The target is the IrrE N-terminal-like domain-containing protein from Corynebacterium.

Target sequence: MDLDKLADLIGVRVVETKDLHPSHAGMYIHRRRLILLRAGLDDWNRRSVFAHELAHAYYHDEKHGDPRIENRANRWAAQLLITEDDYRSAELIHGSHPGAIAHELGVNIDVVHTWCDIRIHAGASIPIKYQRES

Starting minibinder: SEKRERSIETLRRLLEHKEFLIELAKNPDRHPILIIILGRAIKNIENPEIVKQMRKLIRILKKGDGKATQEEILKLLKELIKFIEKEIEEAQ

Modelled complex:
Amino acid sequence: MDLDKLADLIGVRVVETKDLHPSHAGMYIHRRRLILLRAGLDDWNRRSVFAHELAHAYYHDEKHGDPRIENRANRWAAQLLITEDDYRSAELIHGSHPGAIAHELGVNIDVVHTWCDIRIHAGASIPIKYQRES
Amino acid sequence: SEKRERSIETLRRLLEHKEFLIELAKNPDRHPILIIILGRAIKNIENPEIVKQMRKLIRILKKGDGKATQEEILKLLKELIKFIEKEIEEAQ
């Protein structure tokens, strides 16, 4: 998924900066249509944070810290970054090991956990038996 | 005139990324992303025939497991791209 093309298509600018609060890897400022990303993030973390902030841009979120809004953004980002086919291919290679799957898919491990939770709660094709040794 | 210029700018961005849009349409797991892109773009587009085509495509994409095939979705997107190309050409 090319997140820069997606940002451009929905009219959002992206800037990397060192001037974020230490507790924030990214931020979305709705009045500016602007995503800020902390400079120097590794590729996996940058990609995961960027997708999360794009969720706020999609929903026009103006404030952060609400757990419901953050959870919605996490679920949206996980579905953006992980396809069923890519997950199944990584699982075939690495087994049901979330850390190895996250590395293969180039995302943070929390994104993999979120994706799996979505699929299980939706009655998707991820049988619980594939996760029993985790 | 500002509304027209914003509409043309939105259409140019869609056209600039047409291959990315086509790739999203080819993958059913990516159809929600295509819906997001089209839904945002509609708000800035003045040409009612383009808006109508975009709304039709969004409706079909949202059904997912409906009667539309991947071939039909791709055909509708390519037709939409041709309408966009014509609108931009006429604006120049």
């Amino acid at each position: 998924m090319d997140l820069d093309k997606l940002a451009d298509l929905i009219g959002v600018r992206v800037v990397e900066t060192k001037d974020l609060h230490p507790s924030h890897a990214g931020m979305y400022i709705h009045r500016r249509r602007l995503i800020l990303l902390r400079a120097g993030l590794d590729d996996w973390n940058r990609r995961s944070v960027f997708a999360h902030e794009l969720a706020h841009a999609y929903y026009h979120d103006e404030k952060h810290g609400d757990p419901r809004i953050e959870n919605r953004a996490n679920r949206w980002a996980a579905q953006l970054l992980i396809t069923e086919d890519d997950y199944r291919s990584a699982e075939l290679i690495h087994g049901s090991h979330p850390g190895a799957i996250a590395h293969e898919l180039g995302v943070n491990i929390d994104v993999v956990h979120t994706w799996c939770d979505i699929r299980i709660h939706a009655g998707a094709s991820i049988p619980i038996k594939y996760q029993r040794e985790s | 005139s500002e509304k027209r210029e914003r509409s043309i700018e939105t259409l140019r961005r869609l056209l600039e990324h047409k291959e990315f849009l086509i790739e999203l349409a080819k993958n059913p797991d990516r159809h929600p992303i295509l819906i997001i892109i089209l839904g945002r773009a509609i708000k800035n587009i003045e040409n009612p025939e383009i808006v109508k085509q975009m709304r039709k495509l969004i409706r079909i994409l949202k059904k997912g497991d409906g009667k539309a095939t991947q071939e039909e979705i791709l055909k509708l997107l390519k037709e939409l791209i041709k309408f966009i190309e014509k609108e931009i050409e006429e604006a120049q």

Every structure and outcome here is computed, so effects on binding are a model's plausible guesses rather than measurements.

Q: What happens with Asp29Gln, Ile33Arg and Lys43Glu in the binder? Ile33, on helix 2, rests against the target's Met1, Leu6 and Leu80. Asp29 only grazes the target, and Lys43 has no lasting contact.

A: The variant ranks far lower than the starting design, which remains the incumbent. No reliable binding pose emerges, plausibly because arginine brings a charge into a hydrophobic patch.

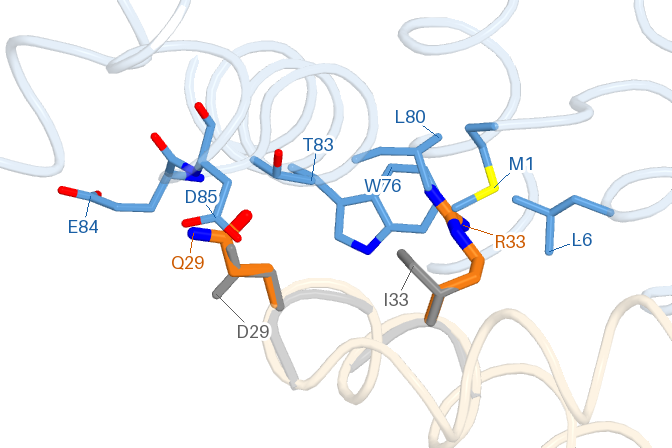
Ile33Arg and Asp29Gln are overlaid on the earlier pose, with old side chains gray, new ones orange and target residues, including Met1, Leu6, Leu80 and Thr83, blue. These views use one predicted model apiece and draw its polar contacts as dashes; the text follows the consensus of the predictions, so the two can differ.

Q: How about Phe20Met, Arg30Asn and Ile37Leu? Phe20, on helix 1, covers the target's Met1, Asp2, Lys5 and Leu9. Loop residue Arg30 touches target Met1 and hydrogen-bonds to the Leu80 backbone, while Ile37 meets target Leu6 and Leu9.

A: This ranks far lower, with no dependable pose. Methionine and leucine are still hydrophobic, so shape may matter here, though no single replacement can be blamed.

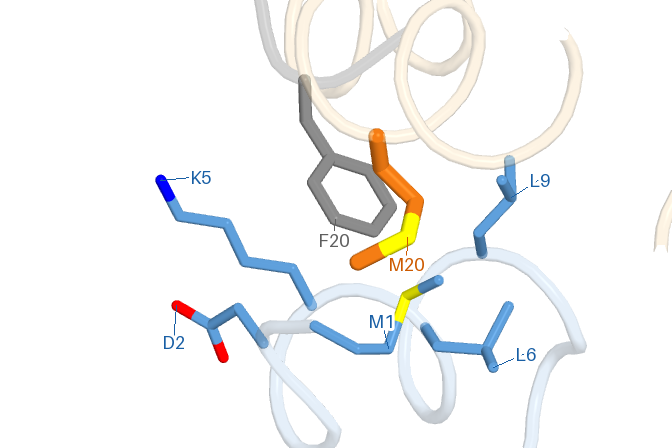
Phe20Met is shown beside target Met1, Asp2, Lys5, Leu6 and Leu9.

Q: What do Leu14Ile, Phe20Tyr and Ile36Thr do? Leu14 brushes target Leu9, Phe20 covers the target's N-terminal patch, and Ile36 leans on target Tyr58 and Trp76.

A: The design ranks far lower and cannot be placed with confidence. The added hydroxyls may be costly to bury against nonpolar side chains.

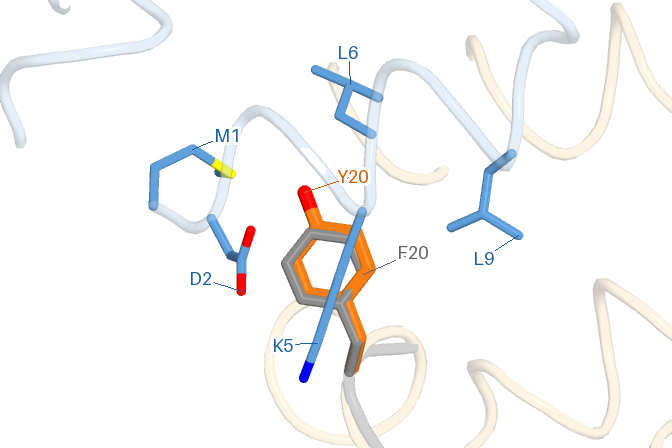
Phe20Tyr is overlaid on the earlier pose near target Met1, Lys5 and Leu9.

Q: How do Phe20Met, Ile33Lys and Ile37Thr fare? Between them, the original residues cover the target's Met1, Leu6, Leu9 and Leu80.

A: They rank far lower, without a trustworthy pose. A charged lysine and a polar threonine probably match this greasy surface poorly.

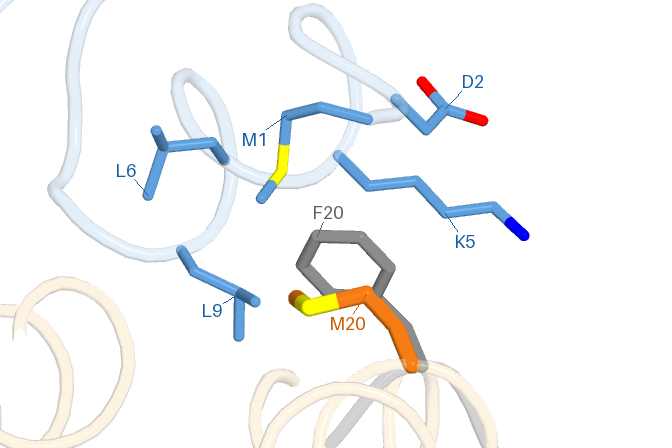
Phe20Met is superimposed on the earlier pose by target Met1, Leu6 and Leu9.

Q: What about Leu14Lys, Phe20Gly and Asn27Gln? Phe20 lies across the target's N-terminal patch, while Leu14 and Asn27 skim target Leu9 and Thr83, respectively.

A: The variant ranks far lower, and its placement is uncertain. Glycine removes the side chain and tends to destabilize helices, either of which could contribute.

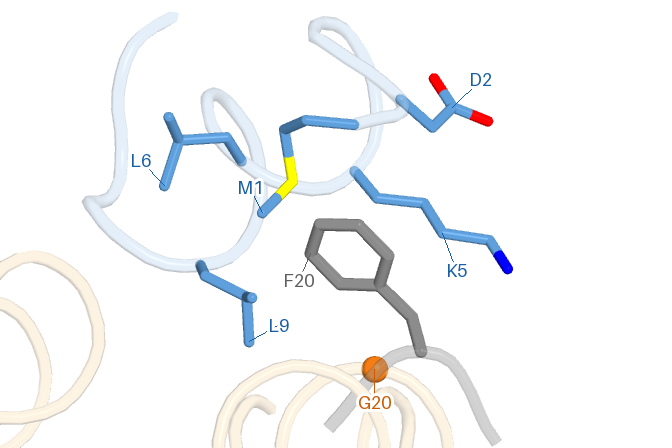
Phe20Gly appears with target Met1, Lys5 and Leu9.

Q: What comes of Phe20Lys, Arg30Asp and Ile36Tyr? Phe20 and Arg30 both touch target Met1, and Ile36 meets target Tyr58 and Trp76.

A: The combination ranks far lower, and no convincing complex forms. One likely liability is lysine's charge beside target Lys5, where a hydrophobic ring used to sit.

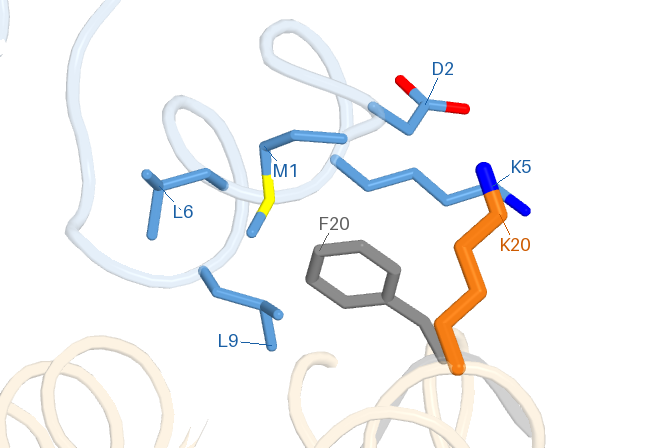
Phe20Lys is laid onto the earlier pose near target Asp2, Lys5 and Leu9.

Q: How do Arg13Gln, Arg30Ile and Ile36Leu compare? Arg13 only brushes target Asp8, Leu9 and Gly11. Arg30 contacts target Met1 and the Leu80 backbone, and Ile36 rests on target Tyr58 and Trp76.

A: This variant ranks far higher and becomes the incumbent, carrying all three replacements forward. In a shifted pose, Gln13 hydrogen-bonds to the side chain and backbone of target Asp8 and touches Leu9. Ile30 sits against target Leu80, Leu36 keeps target Tyr58, and Ile33 gains target Trp76. Binder Arg40 trades hydrogen bonds with target Tyr58 and His60 for one to the Ile10 backbone. The new polar anchor and hydrophobic loop contact may both help, but their effects cannot be separated.

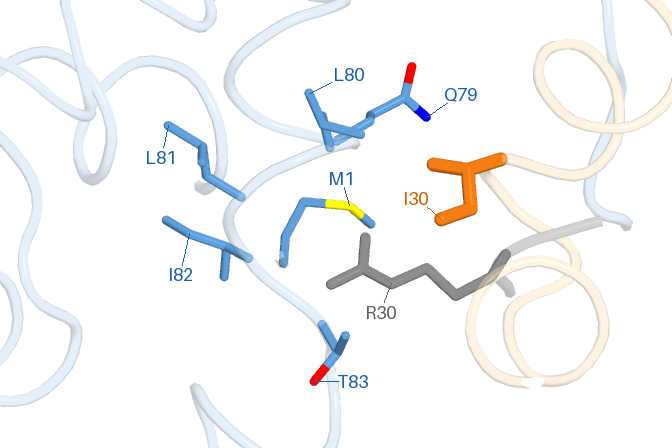
Arg30Ile is shown with target Met1, Gln79, Leu80 and Thr83.

Q: What happens with Leu24Tyr, Pro28Tyr and Asp29Tyr? Leu24 touches target Met1. In the loop, Pro28 has no regular partner and Asp29 grazes target Gln79.

A: The result ranks far lower. Yet Tyr24 adds target Leu80, Tyr28 hydrogen-bonds to the target's Ser125 backbone, and Tyr29 bonds to target Glu84, Arg119 and the Ile128 backbone. These contacts do not explain the drop.

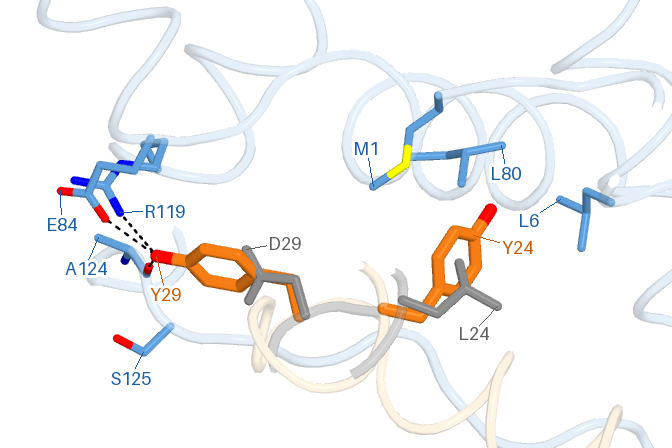
Asp29Tyr and Leu24Tyr appear with target Met1, Leu80, Glu84, Arg119 and Ser125.

Q: What about His17Phe, Pro28Ile and Lys62Asn? His17 lies against target Lys5 and Leu9 and hydrogen-bonds to Asp8. The other two make no consistent contact.

A: It ranks lower. Phe17 keeps the same neighbors but cannot form the hydrogen bond, and Gln13 loses its bond to the target's Asp8 backbone. That aspartate seems to favor polar partners.

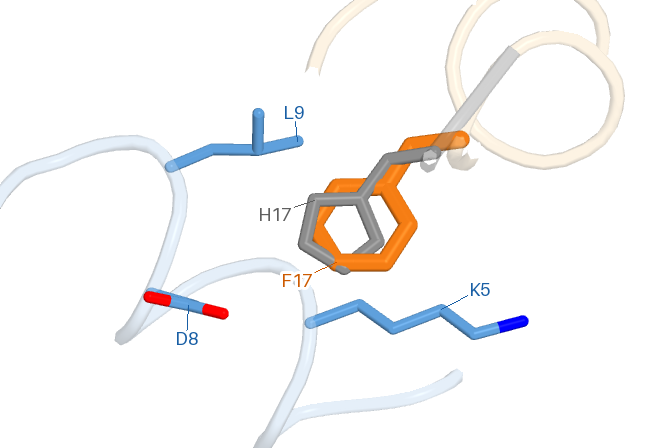
His17Phe is shown against target Lys5, Asp8 and Leu9.

Q: Where do Leu14Ala, Asp29Lys and Arg40Phe land? Leu14 and Asp29 skim the target, while Arg40 touches target Ile10 and bonds to its backbone, close to the target's like-charged Arg33.

A: They rank far lower than the incumbent. Phe40 settles against target Ile10 and Gly11, Ala14 still skims target Leu9, and Lys29 finds no steady partner. Binder Gln13 loses its hold on target Asp8 and Leu9, which may be the main cost.

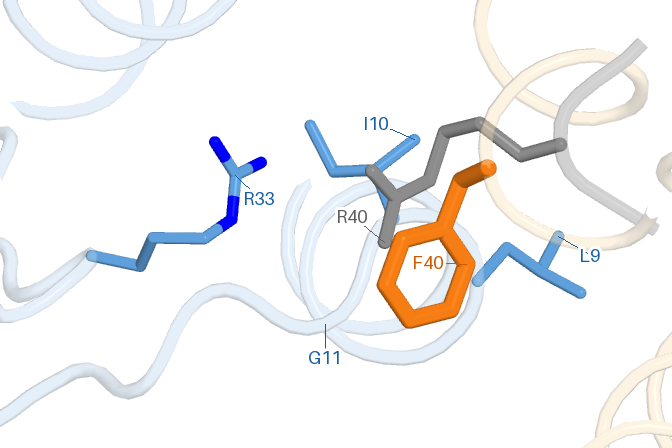
Arg40Phe appears near target Ile10, Gly11 and Arg33.

Q: What do Asp29Asn, Arg40Asn and Ile42Ala do? Asp29 grazes target Gln79, Arg40 holds target Ile10, and Ile42 has no stable target contact.

A: The variant ranks higher and takes over as incumbent with all three replacements. Asn29 hydrogen-bonds to target Ser125, lies along Ile126 and Pro127, and pairs backbone to backbone with Ile128. Binder Ile33 adds target Tyr58 and Ile128, while Asn40 and Ala42 make no lasting contact. Engaging the target's C-terminal loop plausibly helps, as might ending the repulsion from target Arg33.

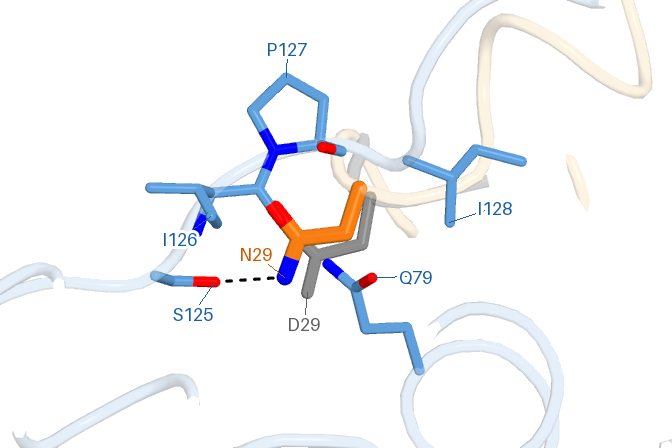
Asp29Asn is shown with target Gln79 and Ser125 through Ile128.

Q: How about Phe20Ile, Ile33Leu and Lys62Arg? Phe20 now covers target Met1, Asp2, Lys5, Leu6 and Leu9. Ile33 meets target Tyr58, Trp76 and Ile128, and Lys62, on helix 3, touches target Tyr130.

A: This ranks about level, so the incumbent stays. Ile20 keeps the same partners, Leu33 swaps target Ile128 for Leu6, and Arg62 disengages. The binder's loop gains contact with target Gln79 and Thr83 but loses its Ile128 pairing. Positions 20 and 33 apparently accept some other hydrophobic shapes.

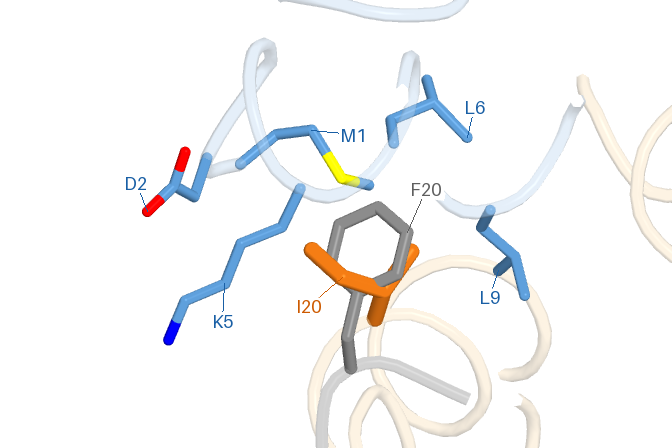
Phe20Ile appears beside target Met1, Lys5, Leu6 and Leu9.

Q: What follows from Gln13Leu, Glu16Lys and His31Pro? Gln13 hydrogen-bonds to target Asp8, Glu16 puts a like charge near that aspartate, and His31 has no steady partner.

A: The design ranks far lower. Lys16 forms a salt bridge with target Asp8, but Leu13 retains only target Leu9, and contacts with the target's C-terminal loop thin out. The lost hydrogen bonds could be responsible, or proline may distort the start of helix 2.

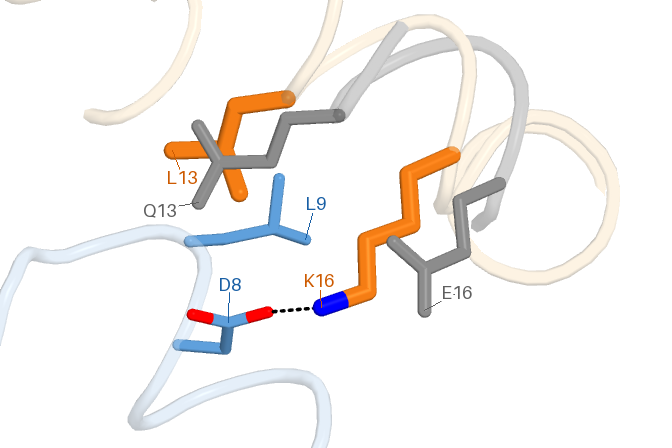
Gln13Leu and Glu16Lys are shown with target Asp8 and Leu9.

Q: What if Glu16Lys comes with Asn44Tyr and Glu46Val? Glu16 sits near target Asp8, and the other two lack regular target contacts.

A: This also ranks far lower. The salt bridge forms, Tyr44 and Val46 stay unengaged, and Gln13 slips off target Leu9. Such small changes hardly explain the fall, but neither variant containing Lys16 comes out ahead.

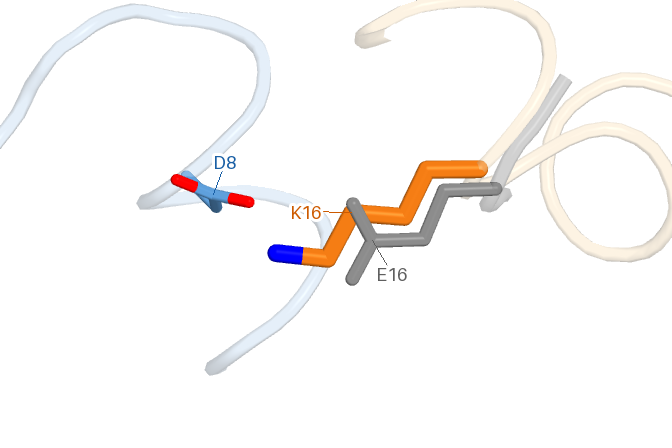
Glu16Lys is shown next to target Asp8.

Q: How do His17Ala, Ile33Glu and Lys62Ala fare? His17 engages target Lys5, Asp8 and Leu9, Ile33 nestles among target Tyr58, Trp76 and Ile128, and Lys62 touches target Tyr130.

A: They rank far lower, leaving no reliable pose. Burying glutamate in a hydrophobic site is probably costly, and the alanines remove side chains that made contact.

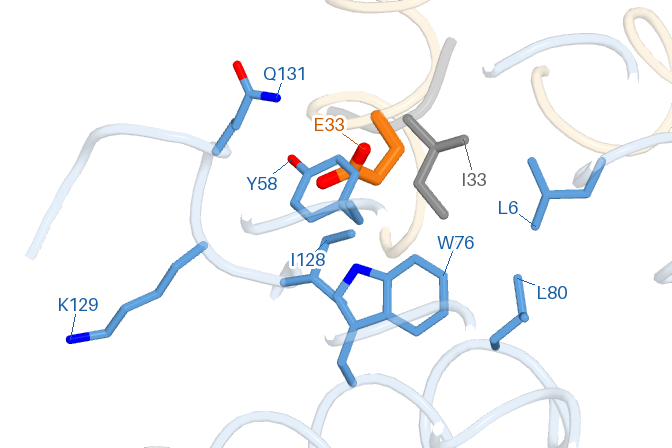
Ile33Glu is overlaid on the earlier pose among target Tyr58, Trp76, Leu80 and Ile128.

Q: What about His17Asn, Pro32Ser and Ile37Phe? His17 bonds to target Asp8, Pro32 rests on target Ile128 and Tyr130, and Ile37 meets target Leu9 and Ile10.

A: The variant ranks far lower. Asn17 and Ser32 hydrogen-bond to target Lys5 and Tyr58, respectively, and Phe37 keeps only target Leu9. The pose shifts and Gln13 lets go of target Asp8 and Leu9, perhaps because the bulky ring or the missing proline reseats the binder.

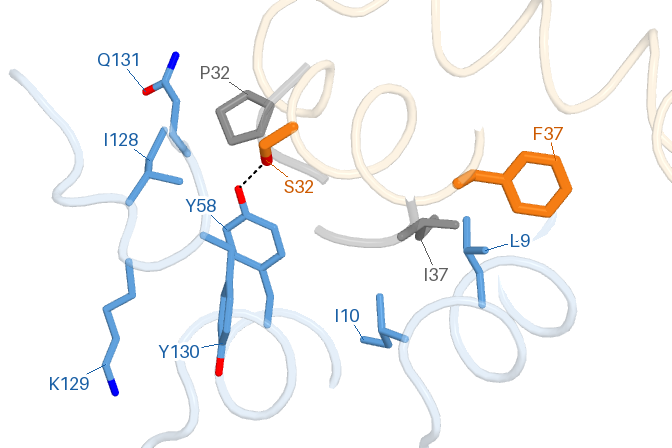
Pro32Ser and Ile37Phe appear with target Leu9, Ile10, Tyr58, Ile128 and Tyr130.

The best design overall carries Arg13Gln, Asp29Asn, Arg30Ile, Ile36Leu, Arg40Asn and Ile42Ala. It ranks far higher than the start, and its interface is confidently predicted.

Final sequence: SEKRERSIETLRQLLEHKEFLIELAKNPNIHPILILILGNAAKNIENPEIVKQMRKLIRILKKGDGKATQEEILKLLKELIKFIEKEIEEAQ

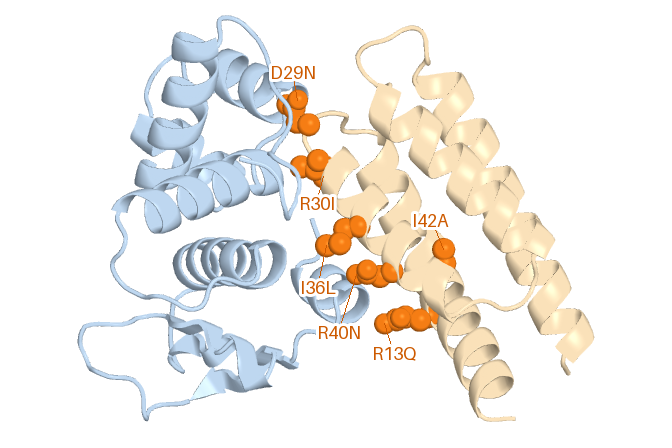
The final complex has the target in pale blue, the binder in pale orange and the side chains that differ from the start as orange spheres.

The predictions favor a binder with a hydrophobic center. That means phenylalanine, or perhaps isoleucine, at position 20 against the target's N-terminal patch, and isoleucine, or perhaps leucine, at 33 against target Tyr58 and Trp76. Around them, binder Ile30 covers target Leu80, Leu36 meets target Tyr58, and Ile37 rests on target Leu9 and Ile10.

At the edges, they favor hydrogen-bonding side chains: Gln13 and His17 for target Asp8, and Asn29 for the target's C-terminal loop, which binder Pro32, Ile35 and Lys62 also touch.

Because replacements always come in groups, the warnings are tentative. The predictions disfavor charge at binder position 33, and glycine, methionine, tyrosine or lysine at 20. They also disfavor giving up the hydrogen bonds to target Asp8, and neither a salt bridge from position 16 nor extra tyrosine contacts around the loop is enough to lift a design.